# Nanobody variants against a halobacterial endoribonuclease L-PSP

The target was endoribonuclease L-PSP from Halobacteria.

Target sequence: MSENITRKERDSSLTSPYSVRNRSLQLVCFDGQVPSKETVADQDVRTQTVKALERVHTVAAEAGVSRQDLMRTTVYLTDMNQLEAVTQAYDEFFEGQRPSRTFVGVEQLPNDATVQIEATGVCK

Starting nanobody, numbered sequentially along the chain: EVQLVESGGGVVQPGGSLRLSCAASGFTFSGLNMWWYRQAAGIERELIASIGIDGYTAYVDSVKGRFTISRDNSENTMYLQMNSLRAEDTGLYYCAAEPGLESYYSGYGGYEYWGQGTLVTVSS

Structure prediction before any mutation:
Amino acid sequence: MSENITRKERDSSLTSPYSVRNRSLQLVCFDGQVPSKETVADQDVRTQTVKALERVHTVAAEAGVSRQDLMRTTVYLTDMNQLEAVTQAYDEFFEGQRPSRTFVGVEQLPNDATVQIEATGVCK
Amino acid sequence: EVQLVESGGGVVQPGGSLRLSCAASGFTFSGLNMWWYRQAAGIERELIASIGIDGYTAYVDSVKGRFTISRDNSENTMYLQMNSLRAEDTGLYYCAAEPGLESYYSGYGGYEYWGQGTLVTVSS
Repeated sequence: MSENITRKERDSSLTSPYSVRNRSLQLVCFDGQVPSKETVADQDVRTQTVKALERVHTVAAEAGVSRQDLMRTTVYLTDMNQLEAVTQAYDEFFEGQRPSRTFVGVEQLPNDATVQIEATGVCK
Repeated sequence: EVQLVESGGGVVQPGGSLRLSCAASGFTFSGLNMWWYRQAAGIERELIASIGIDGYTAYVDSVKGRFTISRDNSENTMYLQMNSLRAEDTGLYYCAAEPGLESYYSGYGGYEYWGQGTLVTVSS
């Protein structure tokens, strides 16, 4: 482990919101993110999607994983009729260079959210 | 206590400029995701700009190229530079922040803090 656990390199795998399994190219798995309760209560699905993605971005940045180094996302929705709006917000966030993705319909999410996004990325 | 205070609103002619400020106190400013929202009369509050802890910015299409969000961590202040203002930009402008990064670690939405709003009127 030659002191490769940090926020970026030294301690990231033990106390951070992600896990590290490889020392030459690190695979980082992030917890799924939902928007805040205020956003869920007050804002449409587009804004909920943007906020969930920005939360994913925030934890990824803490781990040294840029938006472009996100490799895989899974997008959970409670209402698949909203898929087009969610997809549009998602595509705008990644500006045409998106990770691989899956959309999954589910019955319920934390905070009674409409959308939850989990991600995996890579860093050195 | 966590507080956000907006300033810089006023009356301006179409094509003019204003710079809004959002001063933050009661938390570590550099660890915040922050946002600008606007609310026109009779319309739901709209997210218009985002700025993340790593300097990531995003804008709704209606303001891209005209508005610029920025932050100065040494002054604990976020800004919105608004150029080429139009009548449709009239409204109450709010700043918001999500402090306490623990909510990102749990994956559940956290508590958002809001300012009181500053009024922008664009009229000829």

All structures and binding outcomes here are predictions, with no experimental measurements behind them.

## Design 1: W35->Y

Against the starting nanobody, the initial reference, W35->Y was predicted to lose heavily on binding. In CDR1, W35 had rested against target K51 and hydrogen-bonded to target E54. The tyrosine variant could not be placed reliably, leaving no new contacts to explain the loss.

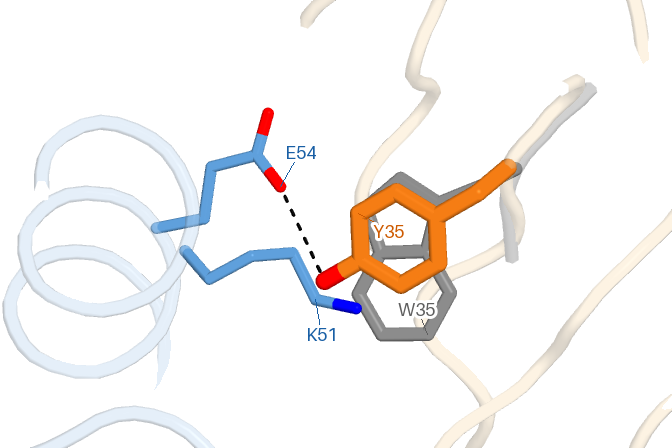
W35->Y beside target K51 and E54, with the old side chain gray, the new one orange and target residues blue. Dashes in these pictures mark polar contacts in a single prediction; the description keeps to bonds found in a majority of the models.

## Design 2: Y56->I

The sequence containing Y56->I was predicted to bind far more loosely. The CDR2 tyrosine had lain against target E54, H57, R67 and F93, and the variant found no convincing binding mode. A short, branched side chain probably could not cover that surface as a flat ring did.

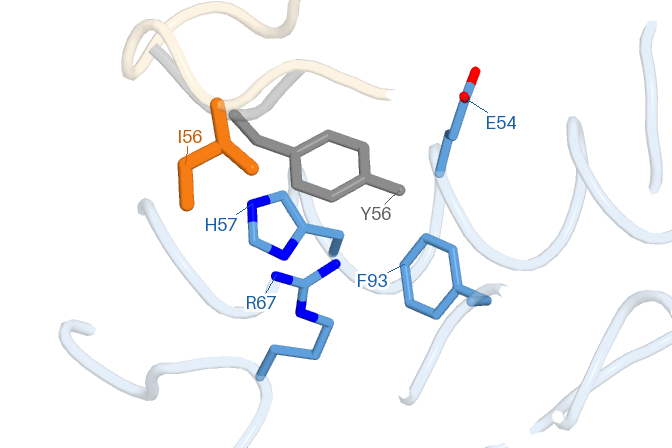
Y56->I laid onto the reference pose, with target E54, H57, R67 and F93.

## Design 3: W35->Q

Versus the reference, W35->Q bound about equally well in the prediction. Glutamine hydrogen-bonded to both target K51 and E54, perhaps compensating for the missing ring, although binder Y37 lost its own bond to K51. The reference kept tryptophan.

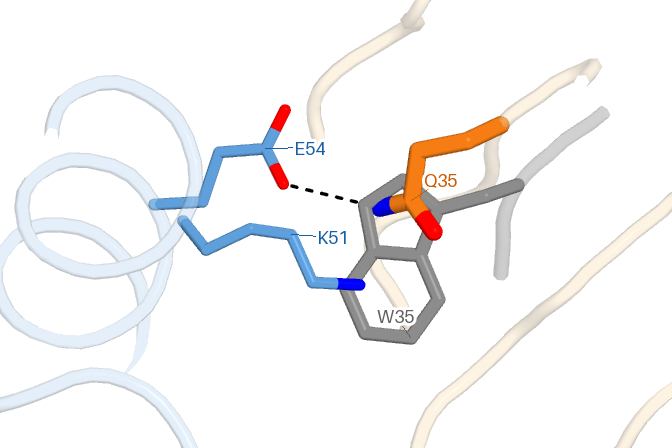
W35->Q with target K51 and E54.

## Design 4: A58->W

Predicted affinity improved with A58->W. This CDR2 alanine had only grazed target E54, whereas tryptophan reached V50 on a target helix, plausibly burying more nonpolar surface. A backbone hydrogen bond to target R55 also passed from binder S103 to G109. This design became the reference.

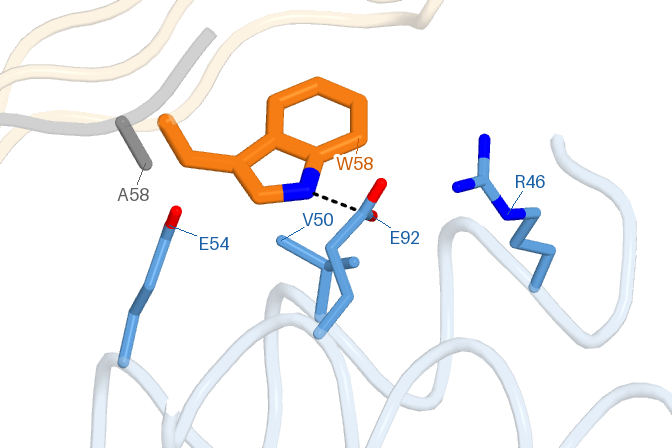
A58->W with target R46, V50, E54 and E92.

## Design 5: G110->L

Against the new reference, G110->L was expected to lose on binding. In CDR3, leucine leaned on target R55, which glycine had scarcely reached, but neighbouring binder G109 lost its backbone bond to that arginine. The loop may have needed glycine's flexibility, and G110 stayed.

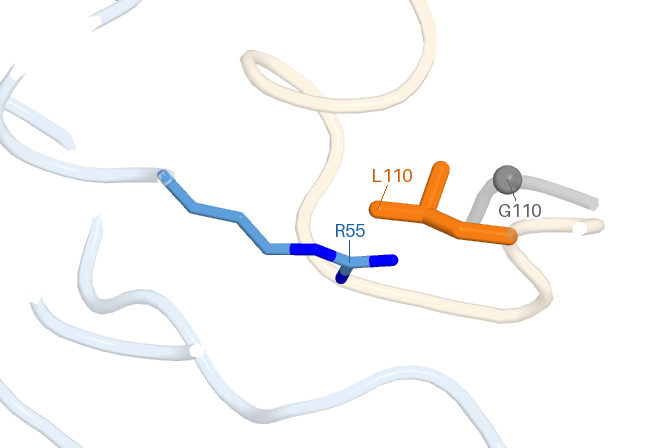
G110->L with target R55.

## Design 6: E112->F

The sequence containing E112->F was modelled as binding far more loosely. This CDR3 glutamate had formed a salt bridge with target K51 and hydrogen bonds to target S36 and T39, despite the like charge of target E38 nearby. Phenylalanine could supply none of those bonds, which may be why no reliable complex emerged.

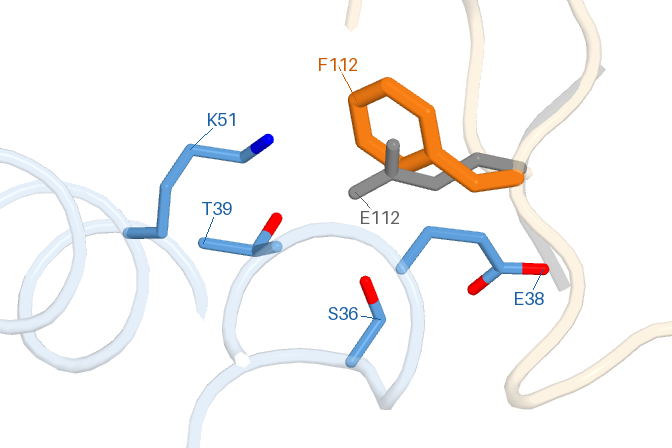
E112->F laid onto the reference pose, with target S36, E38, T39 and K51.

## Design 7: Y104->D and Y105->N

Versus the reference, Y104->D with Y105->N was predicted to bind worse. In CDR3, Y104 had covered target R55, T58 and V59 and made a backbone hydrogen bond to target Q33; aspartate held no lasting contact. Binder position 105 only brushed target D31 before and after. Losing the Y104 ring seemed the likelier cause, though the mutations were not separated.

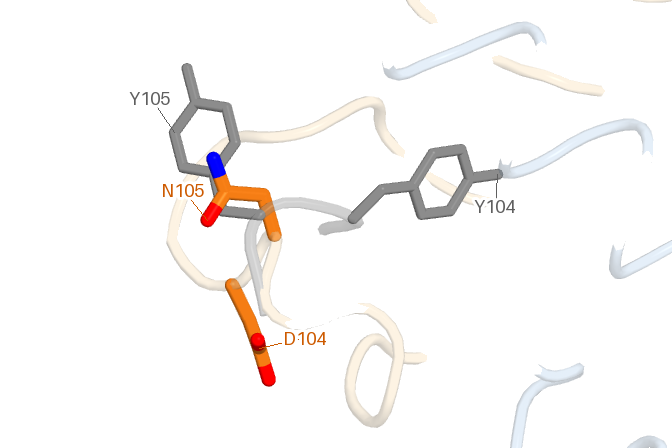
Y104->D and Y105->N, with the old binder laid onto the new pose and no target residue near enough to draw.

## Design 8: L101->S and G107->P

Computed affinity declined with the CDR3 pair L101->S and G107->P. Serine kept leucine's contact with target E62 and added a hydrogen bond to it. Proline, however, lost the main-chain bond between G107 and target V34. Its rigid ring and missing amide hydrogen could explain that, but neither mutation was tested alone.

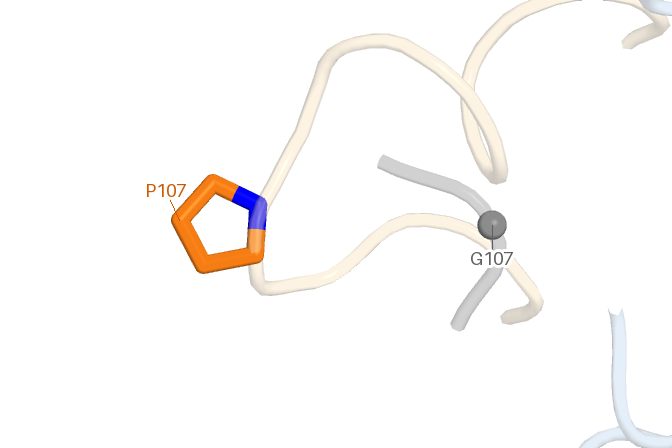
G107->P, with the old binder laid onto the new pose and no target residue within drawing range.

## Design 9: Y104->K and G109->D

Against the reference, Y104->K with G109->D was predicted to lose on binding. Lysine merely skimmed target D31, Q33 and V59. Aspartate kept the backbone bond to target R55 and gained a hydrogen bond to the main chain of target K37, while binder G107 let go of target V34. The new contact apparently did not offset the losses.

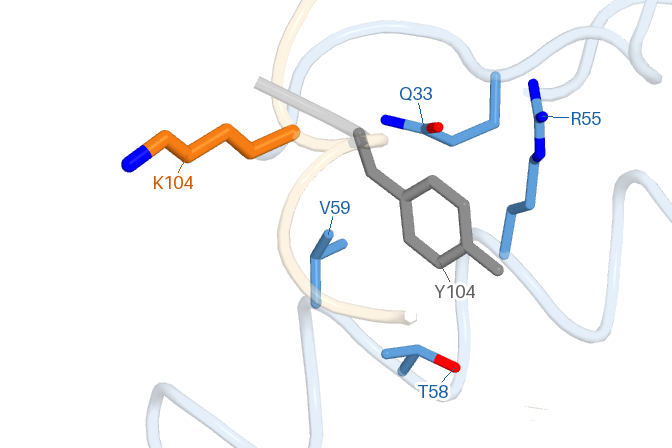
Y104->K with target Q33, R55, T58 and V59.

## Design 10: Y56->K and E112->Y

The sequence containing Y56->K and E112->Y was expected to bind far more loosely, and it had no dependable placement. Lysine would have put a positive charge where a ring had met target R67 and F93, while tyrosine removed the charged partner of target K51. Either mutation might have been enough.

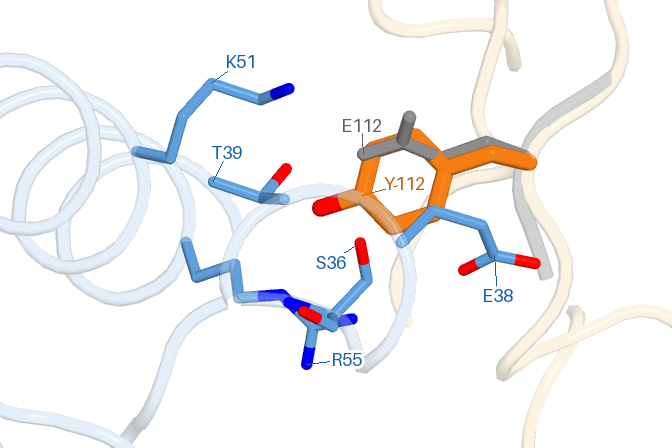
E112->Y laid onto the reference pose, with target S36, E38, T39, K51 and R55.

## Design 11: Y111->I

Versus the reference, Y111->I was computed to bind about equally well. Neither side chain held a persistent target contact from this CDR3 position in this background, which probably explained the tolerance. Elsewhere, binder N33 gained contact with target E54 and binder D54 lost its hydrogen bond to target H57. The mutation was not kept.

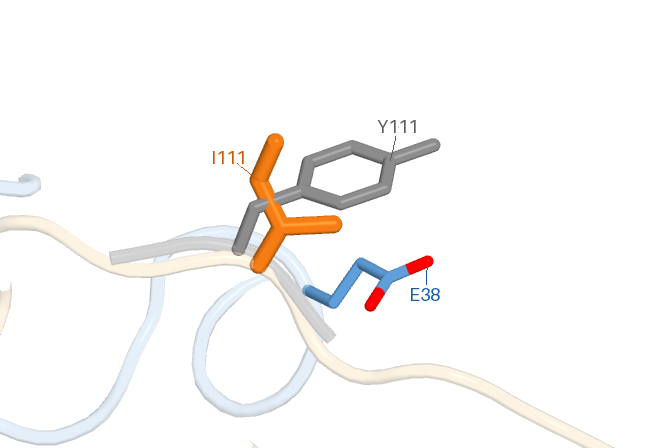
Y111->I with target E38.

## Design 12: Y111->K and E112->L

Predicted affinity fell sharply with Y111->K and E112->L, and the complex could not be modelled with confidence. Binder Y111 had no stable contact to lose, so suspicion fell on leucine, which could not replace glutamate's bonds to target S36, T39 and K51. A contribution from the lysine could not be excluded.

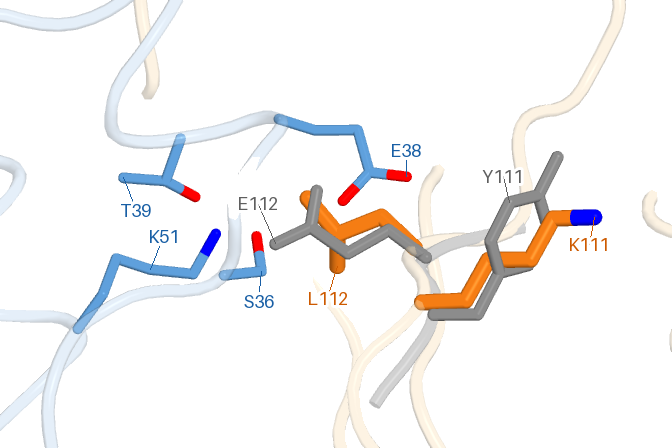
E112->L and Y111->K laid onto the reference pose, with target S36, E38, T39 and K51.

## Design 13: W35->Y alongside W58

Against the reference, which now carried W58, W35->Y was again predicted to lose on binding, though less severely. This time tyrosine could be placed, and like tryptophan it touched target K51 and hydrogen-bonded to target E54. Those contacts did not explain the decline, although binder E112 lost its hold on target S36, hinting at a wider shift.

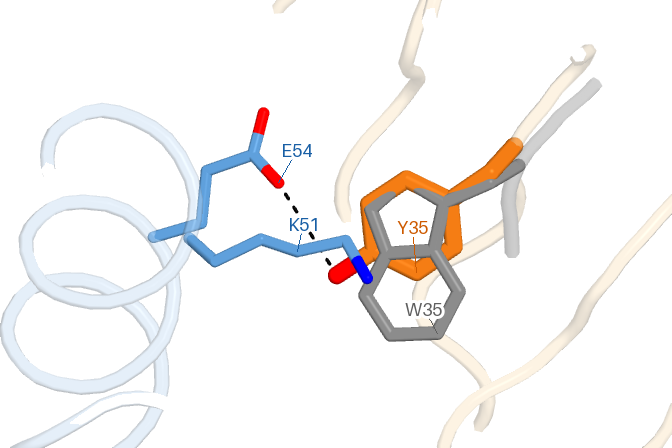
W35->Y with target K51 and E54.

## Design 14: E112->H

The sequence containing E112->H was predicted to bind far more loosely, with no trustworthy bound arrangement. Histidine can form hydrogen bonds but carries no negative charge, suggesting that polarity alone could not replace the carboxylate facing target K51, S36 and T39.

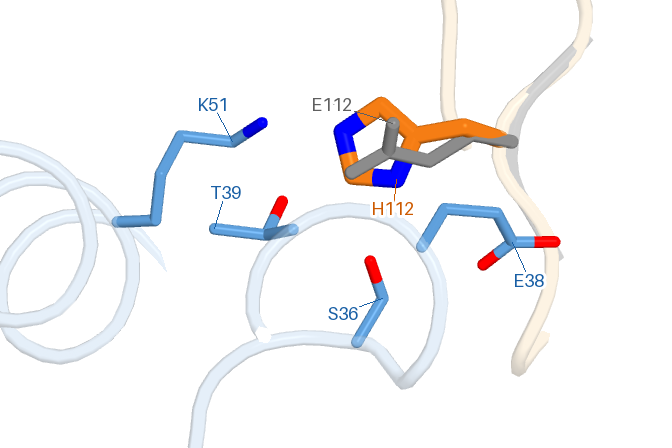
E112->H laid onto the reference pose, with target S36, E38, T39 and K51.

## Design 15: G52->L

Versus the reference, G52->L was predicted to bind far better. The CDR2 glycine had made no consistent contact, whereas leucine settled against E54 and H57 on the target helix, and binder D54 gained contact with target A61. Leucine appeared to fill an empty space at the interface. This design became the reference, carrying L52 and W58.

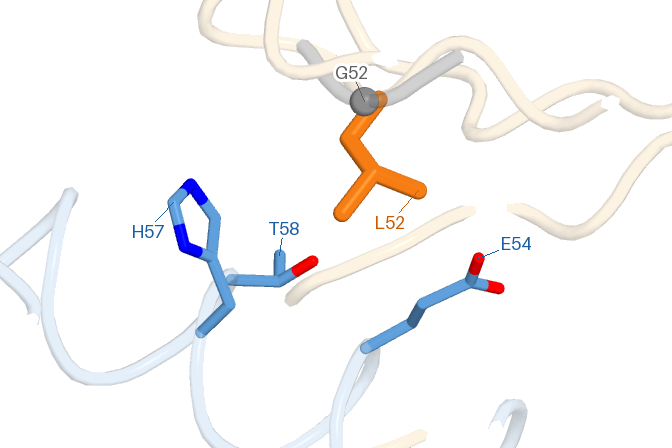
G52->L with target E54, H57 and T58.

## Design 16: L52->F

Modelled affinity dropped steeply with L52->F. Phenylalanine still met target E54 and H57, but binder I53 and D54 lost contact with target T58 and A61 respectively, and the salt bridge from binder K64 to target E92 disappeared. The ring was probably too bulky for CDR2 to sit closely, and leucine stayed.

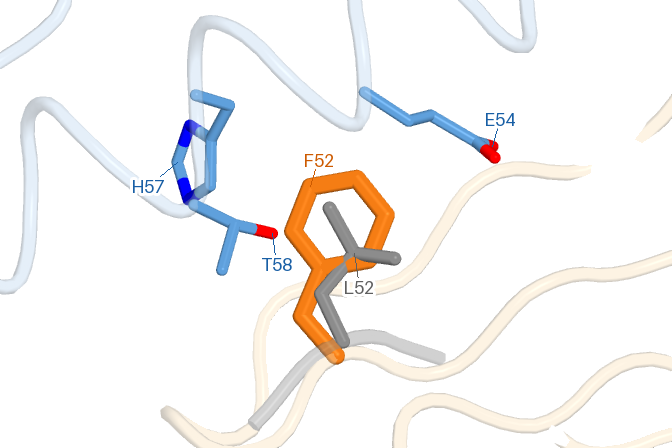
L52->F with target E54, H57 and T58.

## Design 17: Y56->F and L101->G

Against the reference, Y56->F with L101->G was predicted to win on binding. Phenylalanine preserved the ring contacts with target H57, R67 and F93, so the hydroxyl seemed dispensable. Glycine gave up most of leucine's contact with target T58, V59 and E62. The contacts did not account for the gain, and neither mutation could be credited alone. Both passed into the reference.

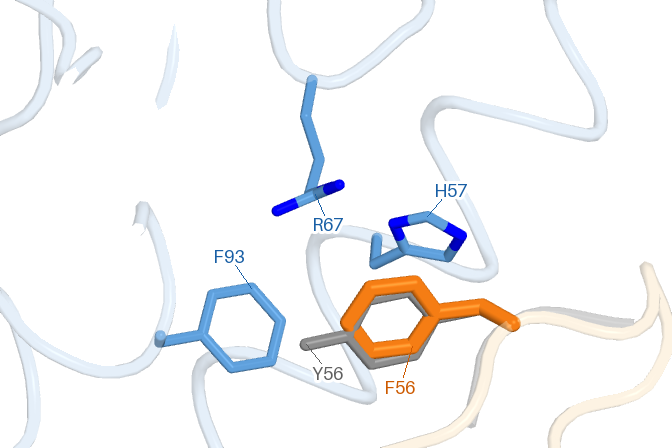
Y56->F with target H57, R67 and F93.

## Design 18: W35->E and Y108->W

The sequence containing W35->E and Y108->W was computed to bind more loosely. Glutamate formed a salt bridge with target K51 but sat near the like charge of target E54, and binder Y37 lost its bond to K51. In CDR3, W108 kept tyrosine's contacts with target P110 and N111. Repulsion at binder position 35 was a plausible cause, though not isolated, and neither mutation was kept.

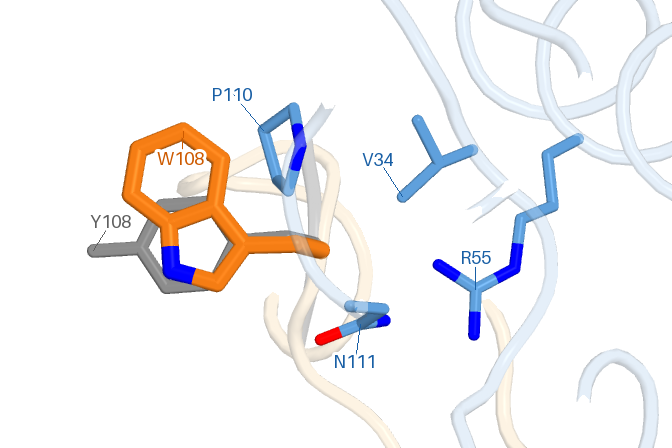
Y108->W with target V34, R55, P110 and N111.

## The best design: G52->L, Y56->F, A58->W and L101->G

Design 17 ranked highest, with a confidently modelled interface and far better predicted binding than the start.

Final sequence: EVQLVESGGGVVQPGGSLRLSCAASGFTFSGLNMWWYRQAAGIERELIASILIDGFTWYVDSVKGRFTISRDNSENTMYLQMNSLRAEDTGLYYCAAEPGGESYYSGYGGYEYWGQGTLVTVSS

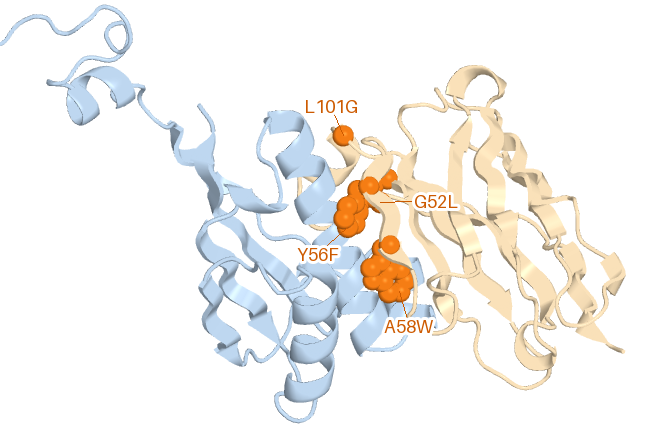
The whole final complex, with the target pale blue, the binder pale orange and side chains that differ from the start as orange spheres.

## What this target wanted from a binder

The predictions favored a CDR2 that covered the target's helical surface with nonpolar side chains of fitting size. That meant leucine at binder position 52 against target E54 and H57, an aromatic ring at binder 56 against target H57, R67 and F93, and tryptophan at binder 58 against target V50.

Around target K51 they favored specific polar partners. Every design that replaced binder E112 was predicted to bind far worse. Binder position 35 accepted tryptophan or glutamine, each touching target K51 and hydrogen-bonding to target E54. In CDR3, the preferred designs kept Y104 across target R55, T58 and V59, and glycines at binder 107, 109 and 110, although only G110 was tested alone.

The predictions argued against phenylalanine at binder 52, isoleucine at 56, tyrosine at 35, leucine at 110 and any loss of the carboxylate at 112. Paired mutations also cast doubt on an acid at 35, charged residues at 104 and proline at 107. Added bulk was favored where it reached unused target surface, and disfavored where it appeared to unseat the neighbouring residues.